Target sequence: MIIVNAKFYIKEDKKSQFLKEIEGLISASKKDEGCLEYSLYESTDNQLEFVMIENWESQEAIEKHNTNPLLLAFAKNLSTYSSKKPVLQIAETK

Starting nanobody sequence: QVQLVETGGGLVQPGGSLRLSCTASGFSYGSRYMYWVRQAPGKGLEWLSGIDGVTGKTSYARSVKGRFTISRDNAKNTLYLQMNSLQPDDTAVYFCVKRDTYPLLGEVREYWGQGTQVTVSS

The predicted pose of the binder on its target:
């Protein structure tokens, strides 16, 4: 199993738009083949910081997900919502 | 850290065949493209063949089309190059390359193996 944590840092005046747009991505990603978890969490310490926790069955599932049109569209617009670049962390379970 | 290890090189007679393997290990962020390149003695790098990990589409340089076949075993995380009808001009170090794309980061990273020697000689 592969774990992906994607951290987002959002501008205050863009938070509502970010949350609305990522909702569609979450729904589509949960239906992608090999997706075991795809959930967004807000930091209790900073309500403009979020993490997407993703679990994938395989490397192939992640490769297919990286071609998902909703992910690509979200990625193109992400810089307009962001106060700084996202951080991506990936690990494999034993 | 993505690591690529090529195996299957060696000495072969003209007209012979070899199968190269490239096994990837470590964490990968979603490689879509893998390909083979070679470097003949005193020459630059030559791209040979590539495979799209999502669609499975393959492509070949004109110099190897019809003689070389690229394939991938996703379960073994292994890329193959079947080389037939080898000639002395195919003598080179052969490298496996993995190209990772990260849509959310807008980044592309390439990882290279250390290479495997193929020598075609009588």
């Amino acid at each position: 199993m592969i774990i992906v944590n994607a951290k987002f840092y959002i501008k205050e005046d863009k938070k509502s738009q970010f949350l609305k747009e990522i909702e569609g991505l979450i729904s589509a990603s949960k239906k992608d083949e090999g997706c075991l978890e795809y959930s967004l969490y807000e930091s209790t310490d900073n309500q403009l910081e979020f993490v997407m926790i993703e679990n994938w069955e395989s490397q192939e599932a992640i490769e297919k997900h990286n071609t998902n049109p909703l992910l690509l569209a979200f990625a193109k617009n992400l810089s307009t919502y962001s106060s700084k670049k996202p951080v991506l962390q990936i690990a494999e379970t034993k | 850290q993505v690591q690529l290890v090529e195996t299957g090189g060696g000495l072969v007679q003209p007209g012979g065949s070899l199968r190269l393997s490239c096994t990837a290990s470590g964490f990968s962020y979603g490689s879509r493209y893998m390909y083979w390149v070679r470097q003949a003695p005193g020459k630059g790098l030559e791209w040979l063949s590539g495979i799209d990990g999502v669609t499975g589409k393959t492509s070949y340089a004109r110099s190897v089309k019809g003689r070389f076949t690229i394939s991938r075993d996703n379960a073994k995380n292994t890329l193959y190059l079947q080389m037939n009808s080898l000639q002395p001009d195919d003598t080179a170090v052969y490298f496996c390359v993995k190209r990772d794309t990260y849509p959310l980061l807008g980044e592309v990273r390439e990882y290279w193996g250390q290479g495997t020697q193929v020598t075609v000689s009588s």

The target was an ABM domain-containing protein from Lactobacillales. The site combined helices, running from Q59 to S79, with strands bearing I2, V4, F8, L88, I90 and E92. All the structures and outcomes here came from computation, and no experiment has checked them. Numbering is sequential along each chain, and residues from here on are the binder's unless labelled as the target's.

The first design made R32->S + G106->Q, in CDR1 and CDR3. Neither old residue had contacts we could trust, because the starting nanobody could not be placed reliably. The pair was predicted to strengthen binding, and this became the parent sequence, the base for further swaps. S32 grazed target E63, and Q106 grazed target A75 and K76, contacts too light to explain the gain.

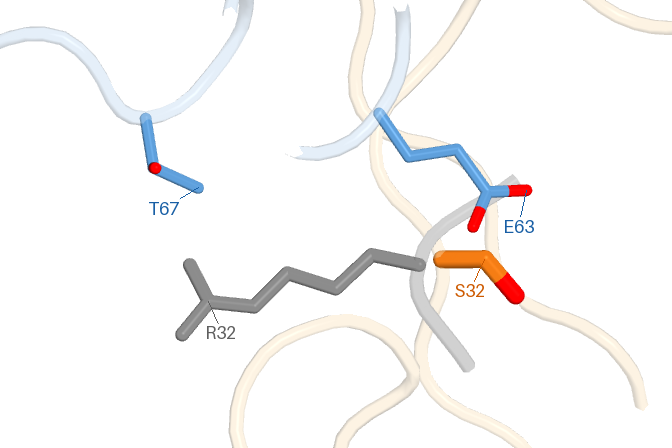
R32->S, with the old side chain gray, the new one orange, and target E63 and T67 blue. Here and below, any dashes link polar atoms that lie close in one sampled model; the text goes by what most predictions agree on, which may be fewer bonds.

Q106->E put a negative charge on the residue brushing target A75 and K76. Predicted binding hardly moved, and Q106 stayed. The glutamate formed no salt bridge with that lysine, perhaps sitting too far out.

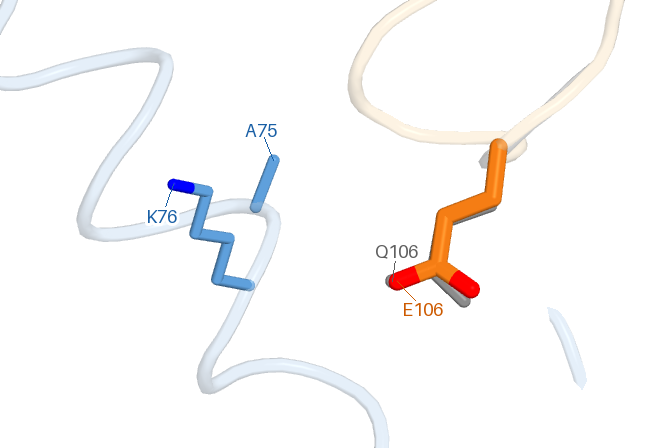
Q106->E beside target A75 and K76.

Next came F27->I + S28->N + G30->R + L104->H. In CDR1, F27 had rested on target I2 and I90, S28 had a backbone hydrogen bond to target Q59, and G30 skimmed a helix. In CDR3, L104 lay against target L71, F74 and A75. This design was predicted to bind far worse and was dropped. It had no dependable pose; polar histidine in a hydrophobic patch was one possible cause.

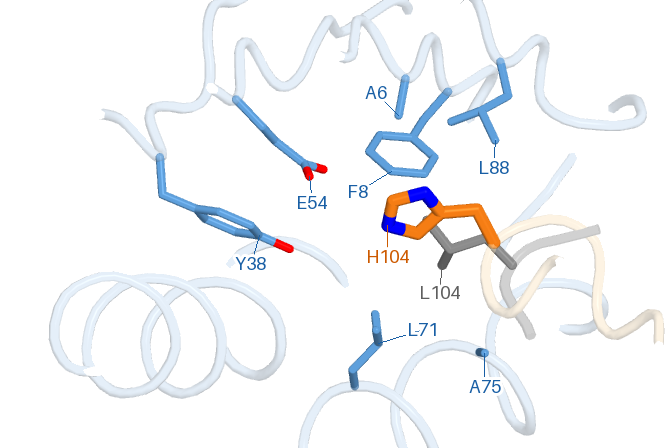
L104->H among target F8, L71, A75 and L88.

L105->E replaced a leucine lying on target P86 and L88. It was expected to make little difference and was not kept. Glutamate still reached target L88, while L104 gained contact there and Q106 hydrogen-bonded to the backbone of target A75, possibly offsetting the lost proline contact.

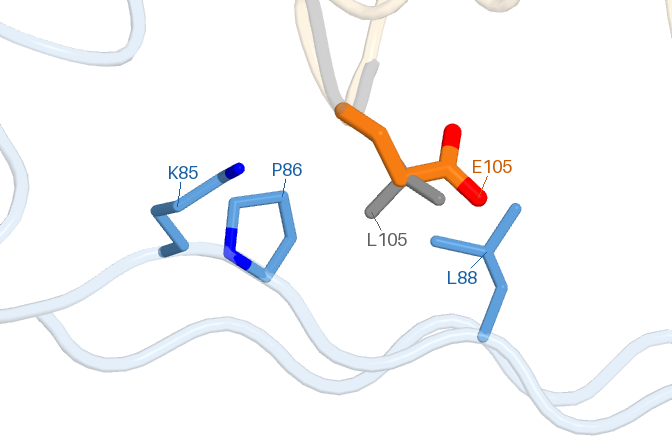
L105->E near target K85, P86 and L88.

F27->Y + Y29->A + G53->I + P103->W spanned all three loops. F27 and Y29 had covered target I2, L88 and I90, G53 grazed target E63, and P103 met target N66 and L72. Predicted to bind more tightly, this became the parent sequence. Y27 kept its packing and added a hydrogen bond to target E92, which suits a hydroxyl. A29, I53 and W103 lay against target V4, E63 and L72, respectively. G30 and S31 also engaged target N66, and E107 reached target K85. No single swap could take the credit.

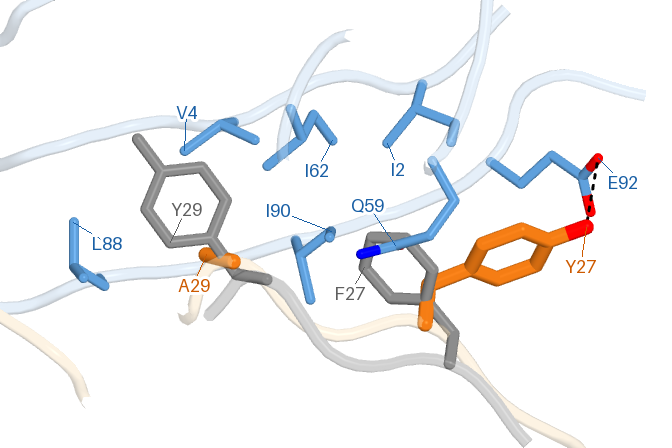
Y29->A + F27->Y with target I2, V4, I90 and E92.

Y27->F + S32->Y changed two hydrogen-bonding residues, the partners of target E92 and E63. The combination was expected to hurt and was set aside. F27 preserved the packing but lost its hydrogen bond, while Y32 leaned on target E63 and bonded to it, without serine's backbone bond. Either loss might have mattered.

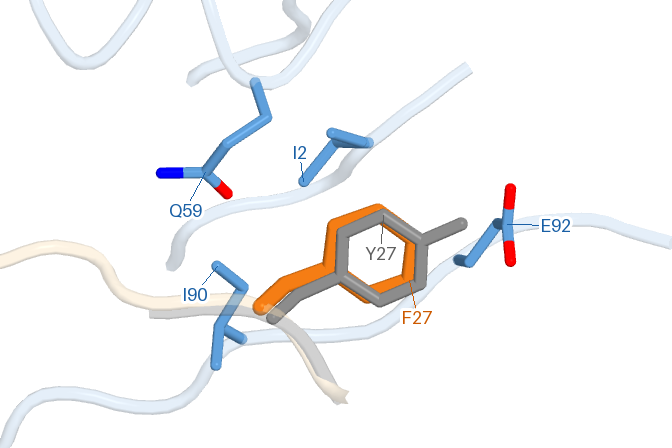
Y27->F beside target I2, I90 and E92.

S32->Y alone replaced the serine whose side chain and backbone both held target E63. It was predicted to weaken binding, so S32 remained. Again the backbone bond vanished, suggesting that the bulky ring kept the loop from settling. This swap could thus have explained the preceding loss by itself.

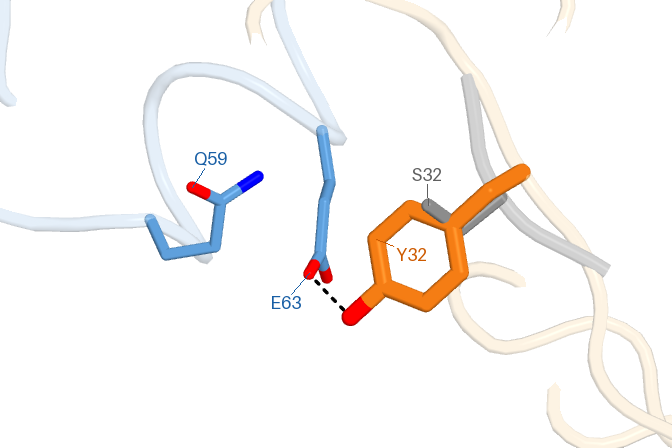
S32->Y near target Q59 and E63.

G30->L added a side chain where the backbone bonded to target N66. The design was predicted to bind much more weakly, and glycine stayed. No reliable placement emerged, perhaps because the loop lacked room or needed a bend that glycine makes easily.

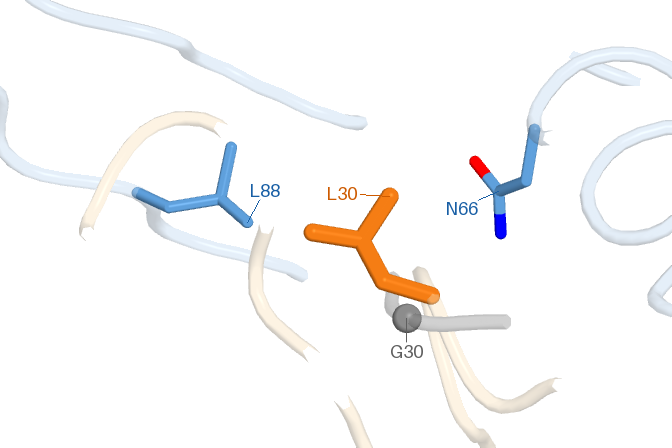
G30->L with target N66 and L88.

Then came Y27->V + A29->V + S31->F + Q106->G. Y27 had touched target I2, I90 and E92, A29 target V4 and N66, S31 target N66, and Q106, faintly, target S79. These swaps were expected to hurt badly and were discarded. With no trustworthy pose, we can only suspect the lost aromatic ring or crowding in CDR1.

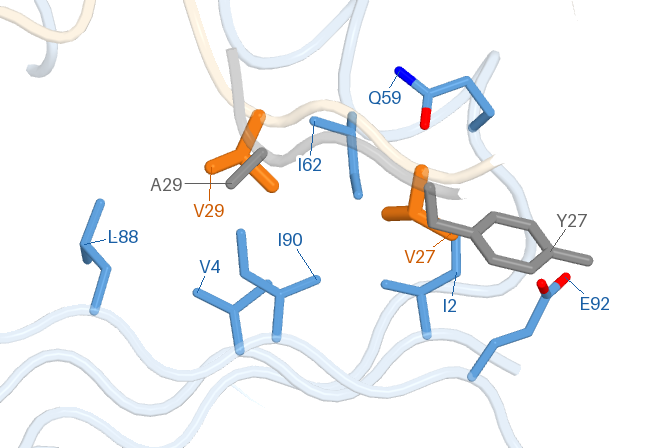
Y27->V + A29->V among target I2, V4, I90 and E92.

V54->A trimmed a CDR2 residue resting on target E63 and T67. It was predicted to bind better and was carried forward. Alanine kept only the contact with target E63; a smaller hydrophobic group may have fitted this polar helix face more comfortably.

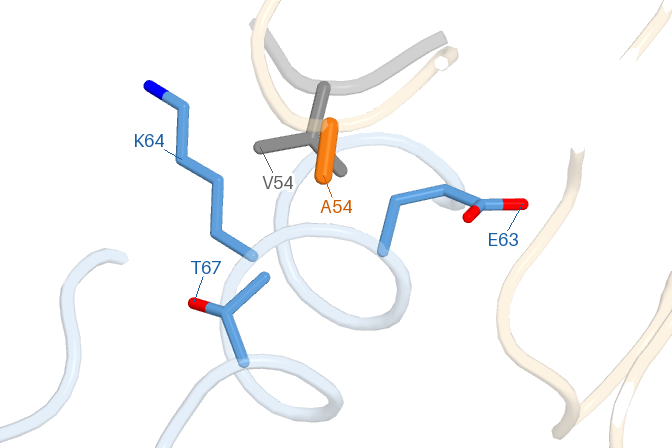
V54->A beside target E63, K64 and T67.

S31->G + D52->K altered a serine lying against target N66 and an aspartate with no lasting target contact. The pair was expected to help and entered the parent sequence. G31 only brushed target E63 and N66, and K52 found no steady partner. The contacts left this gain unexplained, although loop flexibility or overall charge could have contributed.

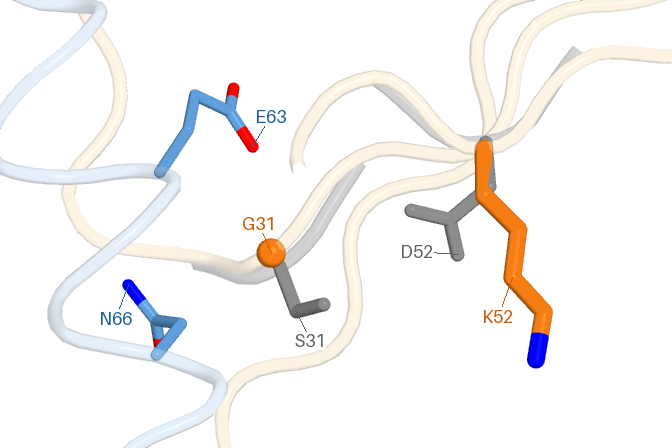
S31->G + D52->K with target E63 and N66.

In G31->L + A54->M + Y102->F + L105->M, the first two positions had sat by target E63, Y102 had grazed target L88, and L105 had covered target P86 and L88. The set was predicted to weaken binding greatly and was rejected. L31 pressed on target N66 and M54 spread to target K64 and T67, while the swapped CDR3 residues kept their contacts. However, I53 left target E63 and E107 left target K85, so added bulk may have shifted the binder.

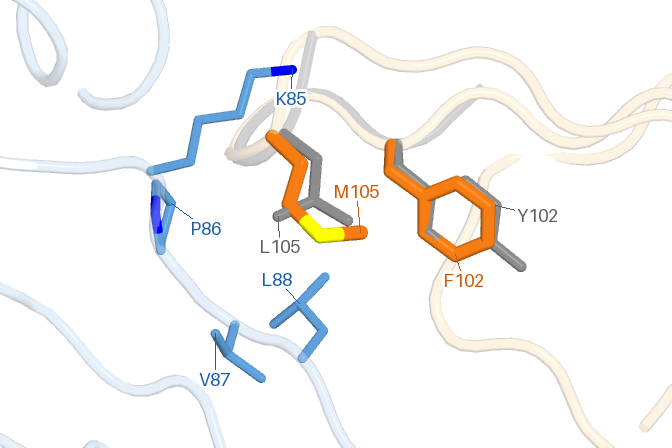
L105->M + Y102->F near target K85, P86 and L88.

Y27->F + G31->S + S32->Y + I53->G changed the partner of target E92 and three residues around target E63. This design was predicted to bind far worse, leaving the parent sequence unchanged. It could not be positioned with confidence. S32->Y had already been unfavorable alone, and the other swaps presumably deepened the loss.

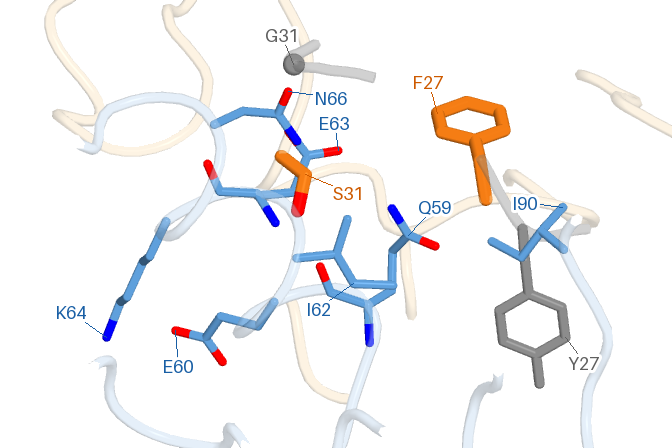
G31->S + Y27->F, laid onto the parent's pose, with target Q59, E63, N66 and I90.

Y27->F + A29->Y restored two starting residues, where Y27 bonded to target E92 and A29 touched target V4. The result was predicted to bind more weakly and was not adopted. Y29 gained hydrogen bonds to target E54 and H65, but F27 lost its hydrogen bond and its contact with target I2, and L104 lost target L78. The large ring may have won its contacts at other residues' expense.

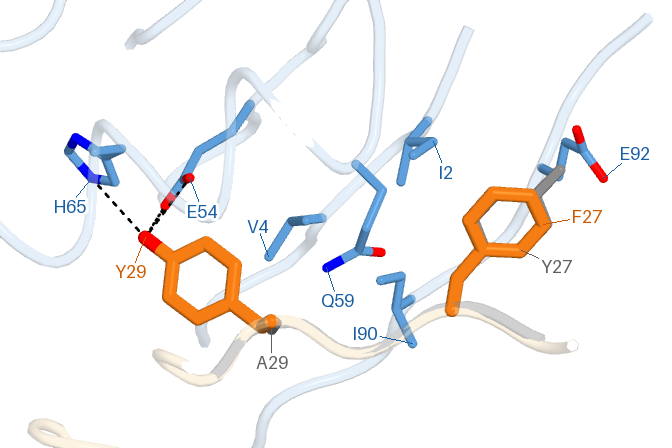
A29->Y + Y27->F among target V4, E54, H65 and E92.

Y102->F, on its own, removed the hydroxyl from a ring just reaching target L88. It was predicted to strengthen binding and joined the parent sequence. Phenylalanine now settled against that leucine, plausibly a better match for a fully nonpolar ring. Its earlier companions had apparently masked a useful swap.

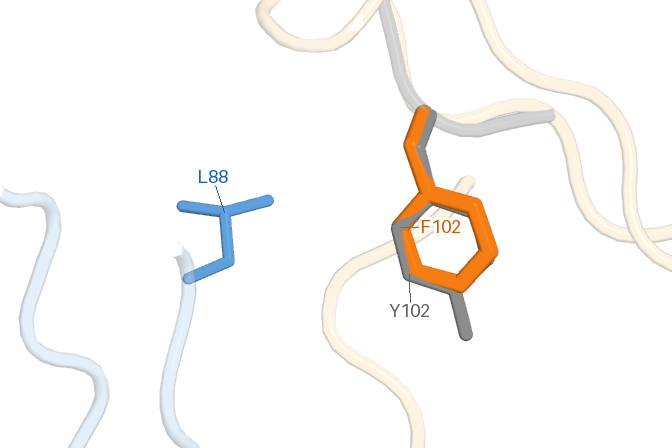
Y102->F beside target L88.

G30->T put a branched residue at the glycine bonded to target N66. That was expected to hurt severely, and it went no further. Threonine merely skimmed the helix, G31 lost a backbone bond to target N66, and F102 and E107 came away from target L88 and K85. As with leucine, a side chain here seemed to disturb the whole fit.

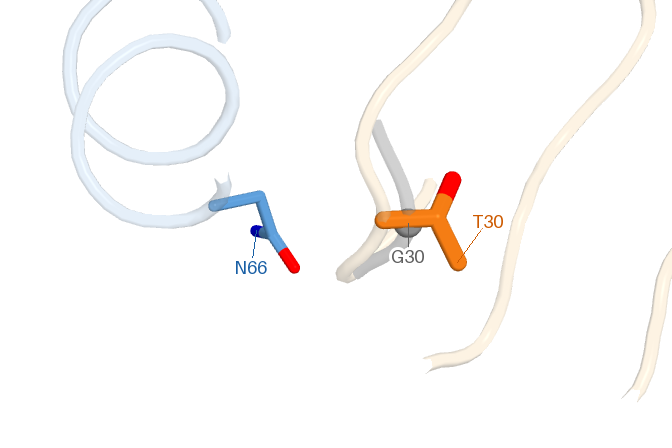
G30->T next to target N66.

W103->L replaced a tryptophan that rested on target N66 and L72 and bonded to the former's backbone. Predicted binding was essentially unchanged, so W103 stayed. Leucine lay against target L71 and L72, while G30 and G31 lost their backbone bonds to target N66. Hydrophobic packing may have compensated, which suggests that those bonds alone did not explain the preference for G30.

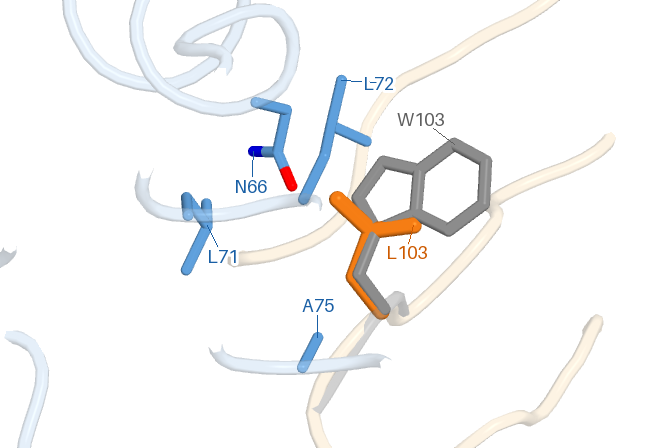
W103->L with target N66, L71, L72 and A75.

G30->N + I53->H + F102->M + W103->L changed residues contacting target N66, E63, L88 and L72, respectively. The design was predicted to bind much worse and was abandoned. No credible pose remained. Given the single swaps at G30, losing that glycine was the leading suspect.

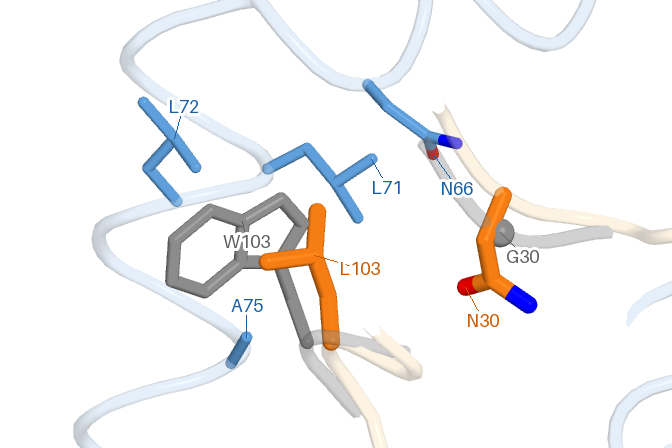
W103->L + G30->N near target N66, L71 and L72.

The best design overall was therefore the one completed by Y102->F, and it was predicted to bind far more tightly than the start, with a confidently modelled interface. It carried F27->Y + Y29->A + S31->G + R32->S + D52->K + G53->I + V54->A + Y102->F + P103->W + G106->Q.

Final sequence: QVQLVETGGGLVQPGGSLRLSCTASGYSAGGSYMYWVRQAPGKGLEWLSGIKIATGKTSYARSVKGRFTISRDNAKNTLYLQMNSLQPDDTAVYFCVKRDTFWLLQEVREYWGQGTQVTVSS

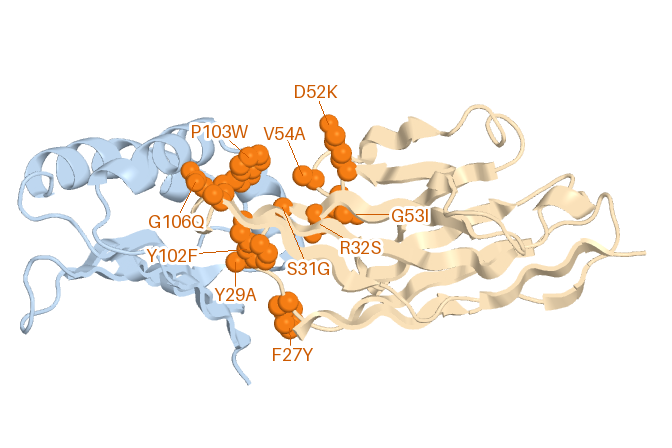
The whole final complex, with the target pale blue, the binder pale orange, and side chains that differ from the start as orange spheres.

So what did this target want? In CDR1, the predictions favored tyrosine at 27, over target I2, I90 and E92, although its hydroxyl was never tested alone. They then favored a run of small residues, S28, A29, G30, G31 and S32, whose backbone hydrogen-bonded to target Q59, N66 and E63. In CDR2, I53 and a compact A54 rested on target E63.

In CDR3, they favored hydrophobic side chains: F102 on target L88, tryptophan or leucine at 103 on target L72, and L104 among target F8, L71, F74, A75 and L78. E107 added a salt bridge to target K85, while positions 105 and 106 each tolerated glutamate. The predictions argued against replacing G30 above all, against tyrosine at 32, and, less certainly, against bulk at 29, 31 and 54 or a polar residue at 104.